Nanobody variants against an alphaproteobacterial carrier domain

The surface this nanobody covers is a patch of helices and connecting loops on a carrier domain-containing protein from Alphaproteobacteria. It presents aromatic and aliphatic side chains, including tryptophan, methionine and isoleucine, alongside serines, lysines and aspartates.

Target sequence: MQPDAIYPQLGEIFREVFADPSLVITPDTKSSDISGWDSGRMIELIVAAETEFGIRFTTRDVDGMAKVADFVRLIAQKTGSAP

Starting nanobody: EVQLLESGGGLVQPGGSLRLSCAASGFTSLFAVLSWVRQAPGKGPEWVSGIHEGNGNTYYADSVQGRFTISRDNSKNTLYLQMNSLRAEDTAVYYCARTVFIYDDSGNRKVEVLSRGQGTLVTVSS

Computed backbone of the complex, before any changes:
């Protein structure tokens, strides 16, 4: 799946999880940029992305996600290389 | 590539204080919370405290609430744990760790350790 298609879908997940219809993600978005980032919402983001894109993240994958671009790259890798 | 290096452990008497430091170079993550996790002899790991990078919220285990204070210095990439009113049961190896919150098989929240340092020994001797 191409990043251009991933960003809109991931953005909707973020808006739903944070209950903020005005929330916009960019490739450089970090956890510090988002109000209300807590332990429950972190779990919800991972689970929602796994469900939406039909993938599974390992602890190593989660460890490597510094910003939203890393999240999208891993989604693209897991959905696109499901080649 | 993320490195966690703890320091500041040692021998201290009950009622005393100690400050642990962790150099957390290369740390940047969407989901990781910087935490202190301890392991007493013969016990499993116990999460002690964490600080969320995004909003700076601090979290404490009930066993240390009111006695320990977690903080960070973003300019130095350093995590601190100020431990006051120390007790014999606080004796453990203390690890600086990157952690995430997850759901376990029963749907309860728990802390998963992504990576940790070598640890620093705190001994509280009566």

Every structure and outcome here is computed rather than measured, so each effect on binding is at best an informed guess. Numbering runs sequentially along each chain and follows no antibody scheme. Mutations are always in the binder, and each variant is made from, and compared with, the incumbent, the best design so far.

1. What does F31H+R98G do? In CDR1, F31 sits among target W37, M42, L45, I46, V62, M65 and F71, while R98 in CDR3 forms a salt bridge with target D63. Result: the variant ranks worse, and the start remains the incumbent. No reliable binding pose emerges. A polar ring in a greasy pocket and the loss of a charge pair could each be responsible.

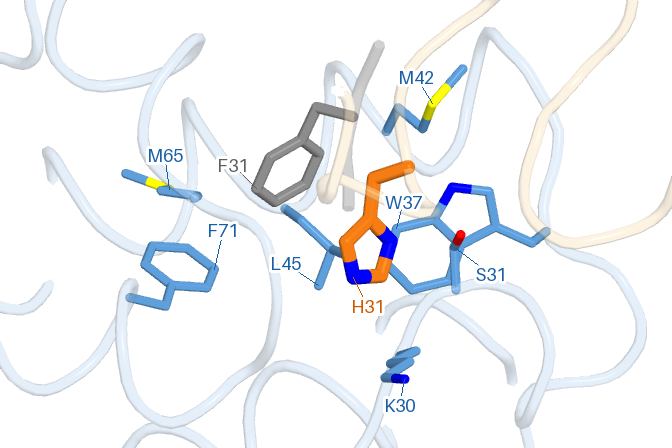
F31H laid onto the incumbent's pose, with the old side chain gray, the new one orange and target residues, including W37, M42 and F71, blue. Throughout, dashed lines are the polar contacts of just the one model drawn; the discussion ignores those that don't recur across predictions.

2. Is there room for G54S in CDR2, where glycine only grazes target S31 and S32? Result: serine comes out behind in the prediction. The binder can no longer be placed with confidence. The loop may need a backbone shape that glycine adopts easily, or it may lack space for a side chain.

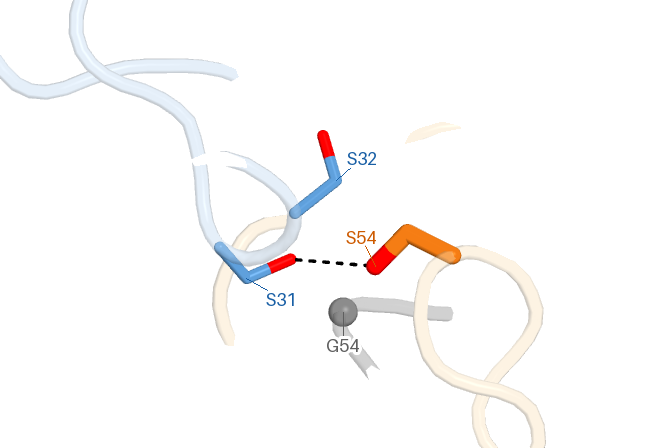
G54S beside target S31 and S32.

3. How does CDR3 respond to R98T+L114P? R98 pairs with target D63, and L114 rests against target T59 and D63. Result: the pair is expected to reduce affinity. The pose is uncertain. Threonine cannot supply the positive charge and proline constrains the backbone, so either might contribute.

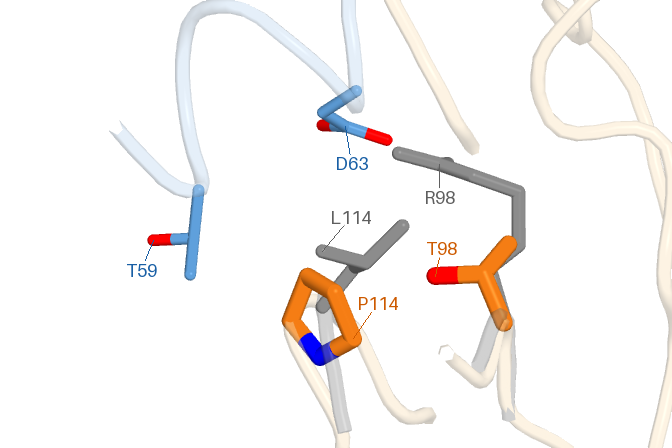
R98T+L114P laid onto the incumbent's pose near target T59 and D63.

4. What about S115N, at a CDR3 serine that just brushes target D63? Result: it ranks worse and is dropped. The modelled complex has no dependable arrangement, and so faint an original contact does not explain why.

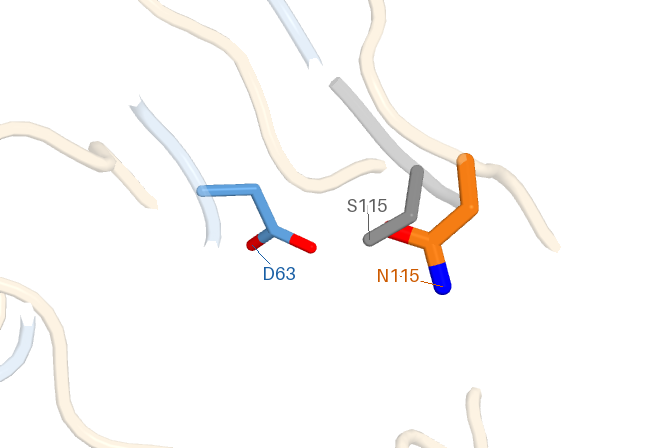
S115N next to target D63.

5. What follows from L30M in CDR1? The leucine lies against target K30, W37, M65, K67 and F71, and its backbone hydrogen-bonds to W37 and M65. Result: the mutation is expected to enhance affinity, and this variant becomes the incumbent. Methionine keeps the backbone bonds, adds target S31 and, in this structure, gives up F71. Binder S29 moves its hydrogen bonding from the backbone of target M65 to that of V62 and D63, and leans on D63. An unbranched, flexible side chain may let the whole loop settle more comfortably.

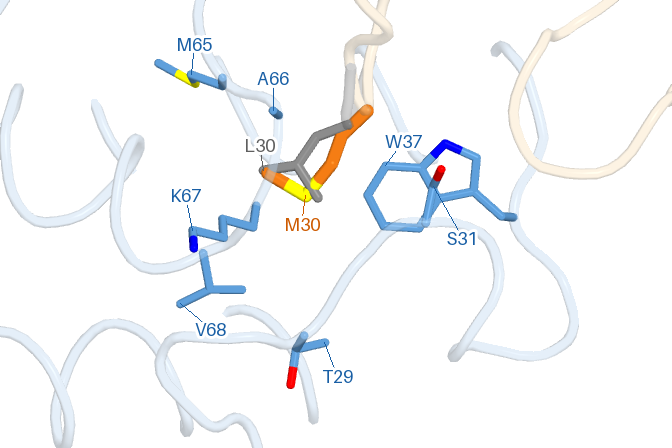
L30M among target S31, W37, M65, K67 and V68.

6. How does I102V+Y103L fare? Both CDR3 residues face target I43, which I102 touches lightly and Y103 more fully. Result: the variant ranks better, and both mutations are carried forward. V102 skims target I43 and T59, while L103 keeps the contact with I43. Leucine may suit that aliphatic partner better than a bulky phenol does, though neither mutation can be credited alone.

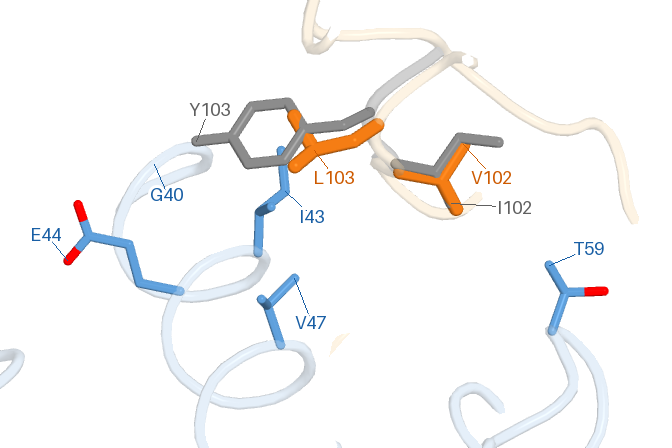
I102V+Y103L with target I43, E44, V47 and T59.

7. What happens with T28R+V102I, which lengthens a CDR1 residue at the fringe of target A66 and restores isoleucine where valine skims target I43 and T59? Result: it comes out behind in the prediction. Those light contacts persist, and binder F27 gains one with target G64. The contacts leave the outcome unexplained, and with arginine arriving too, this is no clean test of position 102.

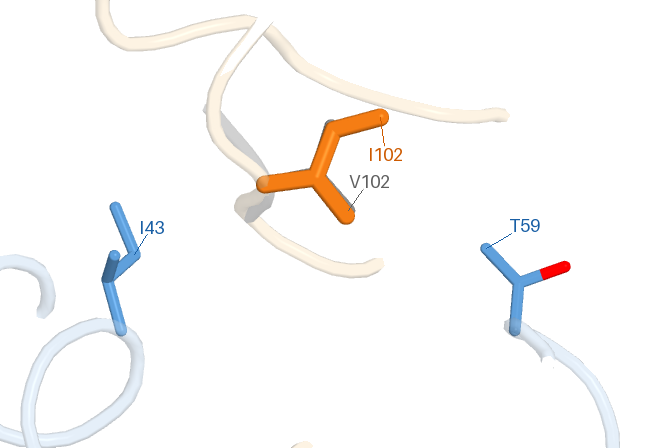
V102I near target I43 and T59.

8. What does Y59W do in CDR2, where tyrosine lies against target S39 and hydrogen-bonds to its backbone? Result: tryptophan is expected to reduce affinity. It spreads over target D38, S39 and M42 but loses the hydrogen bond. A well-placed hydroxyl seems to be worth more here than a broader ring.

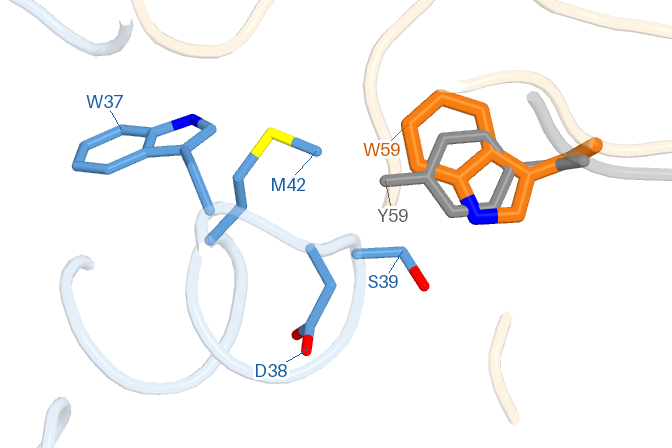
Y59W with target W37, D38, S39 and M42.

9. How does M30I compare? In the current incumbent, M30 contacts target K30, S31, W37, M65, A66, K67, V68 and F71. Result: isoleucine is predicted to be severely damaging. It retains the backbone hydrogen bonds but falls short of target V68 and F71, and binder R98 packs less closely on target D63. A shorter side chain that branches next to the backbone probably fits this recess poorly, hydrophobic though it is.

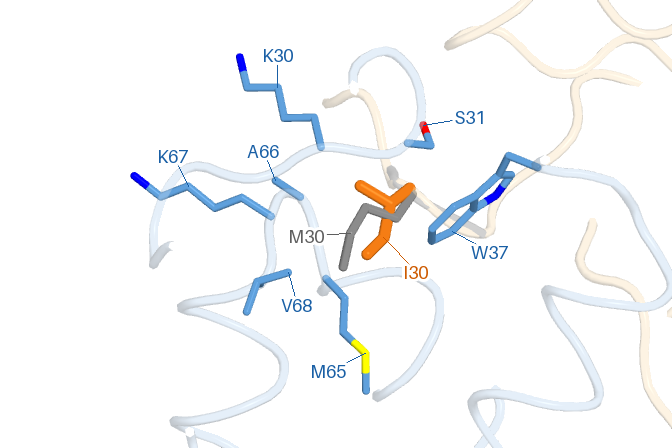
M30I among target K30, S31, W37, M65, K67 and V68.

10. Does F27V matter, at a CDR1 ring that only grazes target D63? Result: it is predicted to be tolerated, ranking about level, and the incumbent keeps F27. Valine makes no lasting contact with the target, which suggests that the ring contributes little in this design.

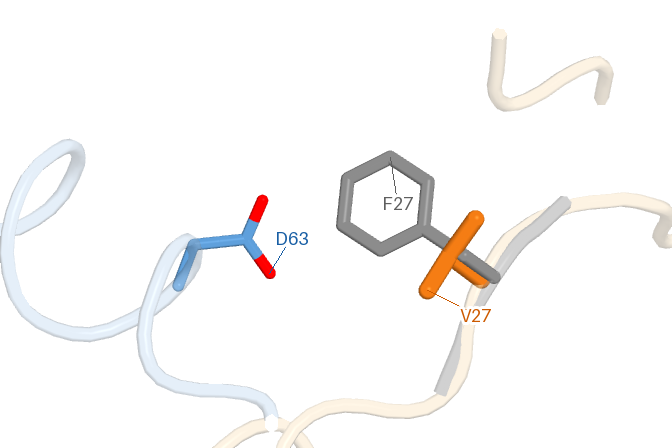
F27V near target D63.

11. What if M30Y puts an aromatic ring where methionine reaches among target W37, M65, V68 and F71? Result: the variant ranks far worse. No trustworthy pose is found. The rigid, hydroxyl-tipped ring presumably cannot follow the path of a flexible chain.

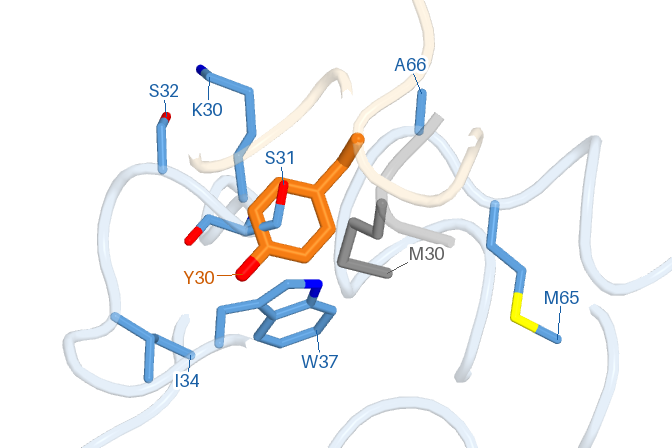
M30Y laid onto the incumbent's pose among target K30, S31, W37 and M65.

12. What comes of F31Y+N55M? F31 occupies the hydrophobic pocket around target M42, V62 and F71, and N55 in CDR2 hydrogen-bonds to the backbone of target W37. Result: the pair comes out far behind in the prediction. Its placement on the target is unresolved. Burying a hydroxyl could be costly, as could losing the asparagine amide, and this variant cannot separate the two.

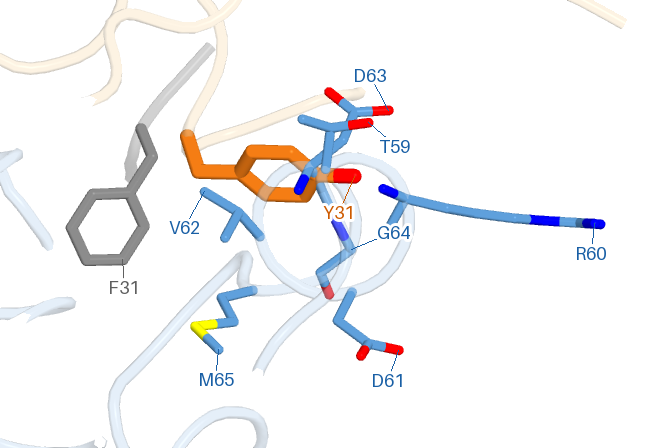
F31Y laid onto the incumbent's pose near target V62, D63, G64 and M65.

13. How does CDR2 take H52Y+N57G? H52 hydrogen-bonds to target W37 and rests on W37 and M42, while N57 bonds to the backbone of that same tryptophan. Result: the pair is expected to reduce affinity sharply. Y52 covers target W37, D38, S39 and M42 and bonds to the S39 backbone, but G57 has no stable contact. Binder M30 also loses target F71, and binder R98 loosens against target D63. The larger ring may shift the binder, or the lost hydrogen bonding to W37 may be the cost.

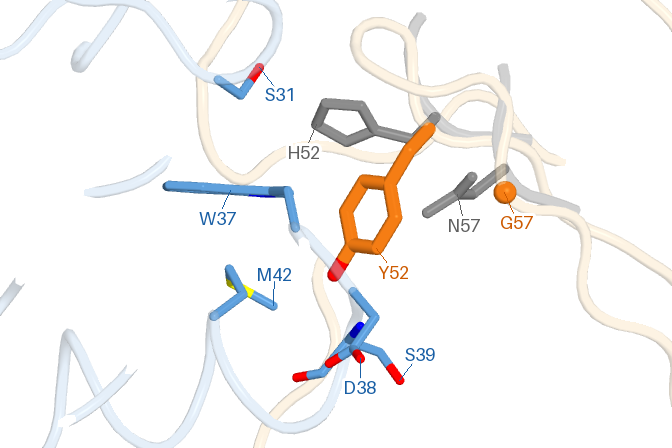
H52Y+N57G with target S31, W37, D38, S39 and M42.

14. And F31Y alone, in the pocket lined by target W37, M42, L45, I46, V62, M65 and F71? Result: it ranks far worse. Again the pose is unreliable, so the added hydroxyl is enough without any change at binder N55. Together with the histidine variant, this suggests a snug pocket with no good partner for a polar group.

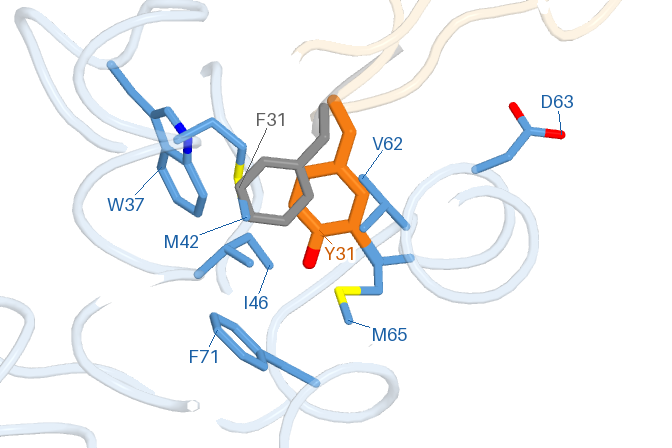
F31Y among target W37, M42, I46, V62, M65 and F71.

15. What is the effect of R98Y, given that arginine both lies against target D63 and forms a salt bridge with it? Result: tyrosine is predicted to be highly damaging. It still touches D63 and hydrogen-bonds to it, but carries no charge. Binder S29 loses its bond to the D63 backbone, and binder M30 and F31 both lose target F71. Arginine probably supplies attraction and helps keep CDR1 seated, a reading consistent with the glycine and threonine variants.

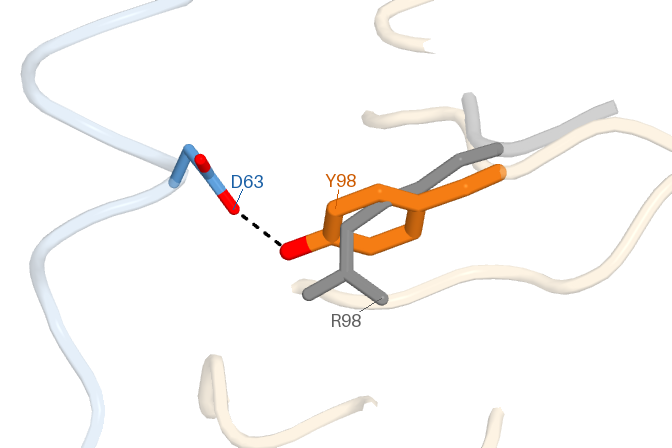
R98Y beside target D63.

16. What does L114V change, shortening the CDR3 side chain that meets target T59 and D63? Result: it is predicted to be advantageous and gives the new incumbent. Valine keeps those partners. Binder V100 now presses on target V62 and D63, and binder F27 on target G64, while binder R98 packs less closely but retains its salt bridge. The smaller residue may allow its neighbours to approach the target.

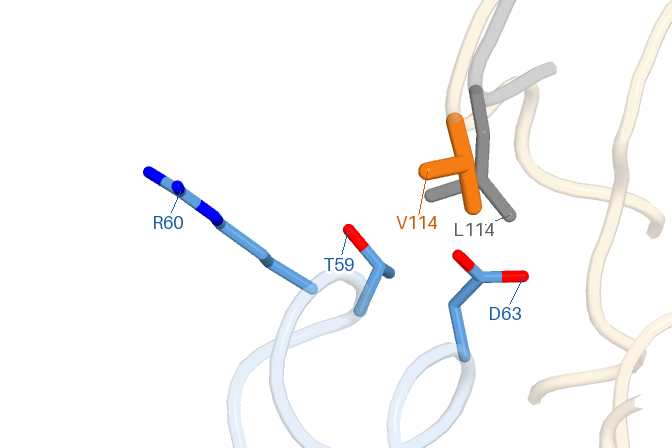
L114V with target T59, R60 and D63.

17. Where does F101M+L103I land? In CDR3, F101 covers target S39, M42 and I43, and L103 also meets I43. Result: it comes out far behind in the prediction. M101 keeps target S39 and I43 but loses M42, whereas I103 adds target V47 and binder R98 regains its packing on target D63. Losing the aromatic face over M42 is a plausible cause, although the mutations are not tested apart.

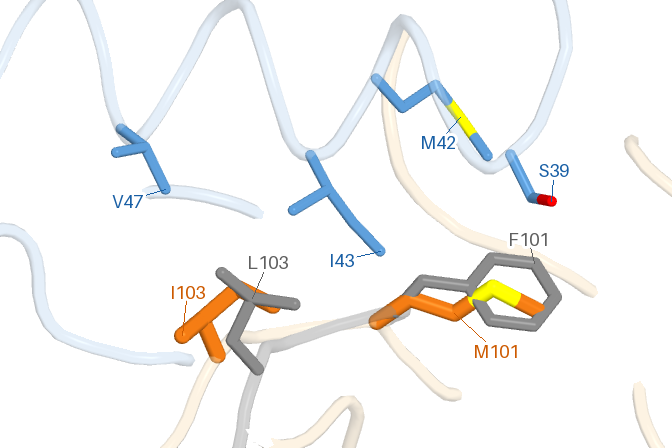
F101M+L103I with target S39, M42, I43 and V47.

18. Does the extra carbon of V100I make a difference, where this CDR3 valine contacts target T59, V62 and D63? Result: the ranking is essentially unchanged, and V100 stays. Isoleucine holds target V62 and D63 but not T59. Either branched side chain appears adequate.

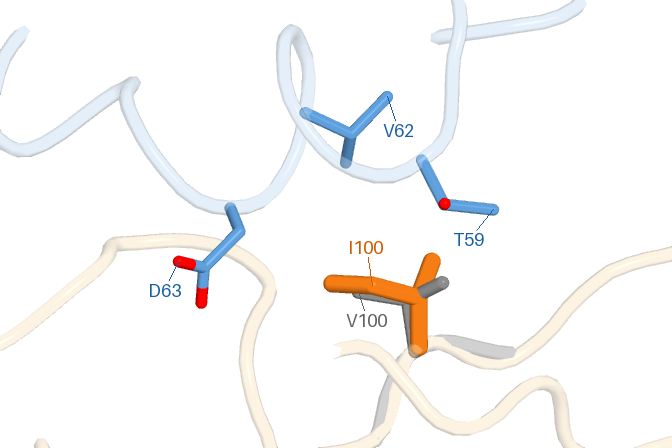
V100I against target T59, V62 and D63.

19. What of G56D+V114S? G56 in CDR2 has no persistent contact with the target, and V114 sits against target T59 and D63. Result: the pair is predicted to be tolerated, with no clear gain, so the incumbent stands. D56 remains out of contact, while S114 leaves T59 but touches and hydrogen-bonds to D63. Binder F27 loses target G64, and binder S29 its bond to the backbone of target V62. The new hydrogen bond may offset these losses.

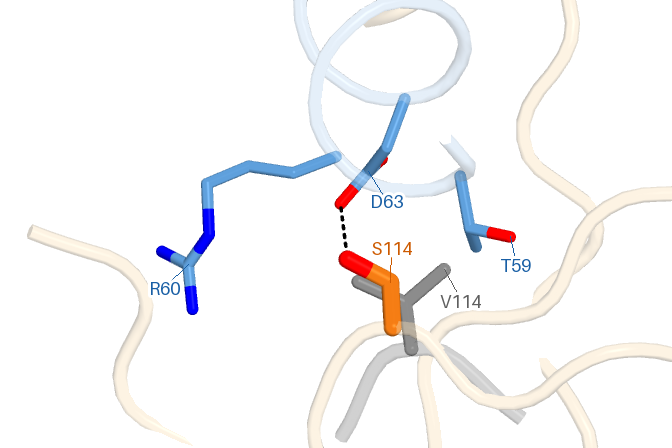
V114S with target T59, R60 and D63.

The best design overall is variant 16, which carries L30M+I102V+Y103L+L114V. It ranks far better than the start, and its interface is predicted with confidence.

Final sequence: EVQLLESGGGLVQPGGSLRLSCAASGFTSMFAVLSWVRQAPGKGPEWVSGIHEGNGNTYYADSVQGRFTISRDNSKNTLYLQMNSLRAEDTAVYYCARTVFVLDDSGNRKVEVVSRGQGTLVTVSS

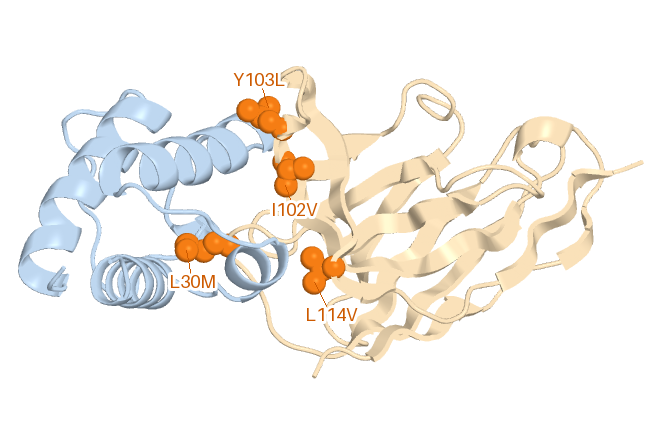
The whole final complex, with the target pale blue, the binder pale orange and the side chains that differ from the start as orange spheres.

What, then, does this target want from a binder? The predictions favor a hydrophobic core supplied by CDR1: phenylalanine at 31 in the pocket around target M42, V62 and F71, and flexible methionine at 30, its backbone bonded to target W37 and M65. Beside that core they favor arginine at 98 to pair with target D63, and tyrosine at 59 to bond with the backbone of target S39. They also support keeping binder H52, N55 and N57 around target W37, and binder F101 and L103 over target I43, although that evidence comes from paired mutations. At 114, valine is preferred to leucine, and serine appears acceptable alongside G56D.

The predictions disfavor polar rings at 31, isoleucine or tyrosine at 30, loss of the charge at 98, and tryptophan at 59. Binder positions 27, 56 and 100 allow some latitude, but a light contact is no guarantee of freedom, since G54S and S115N both rank worse. Across this surface, side-chain shape and well-placed polar groups appear to matter more than how much of the target a residue touches.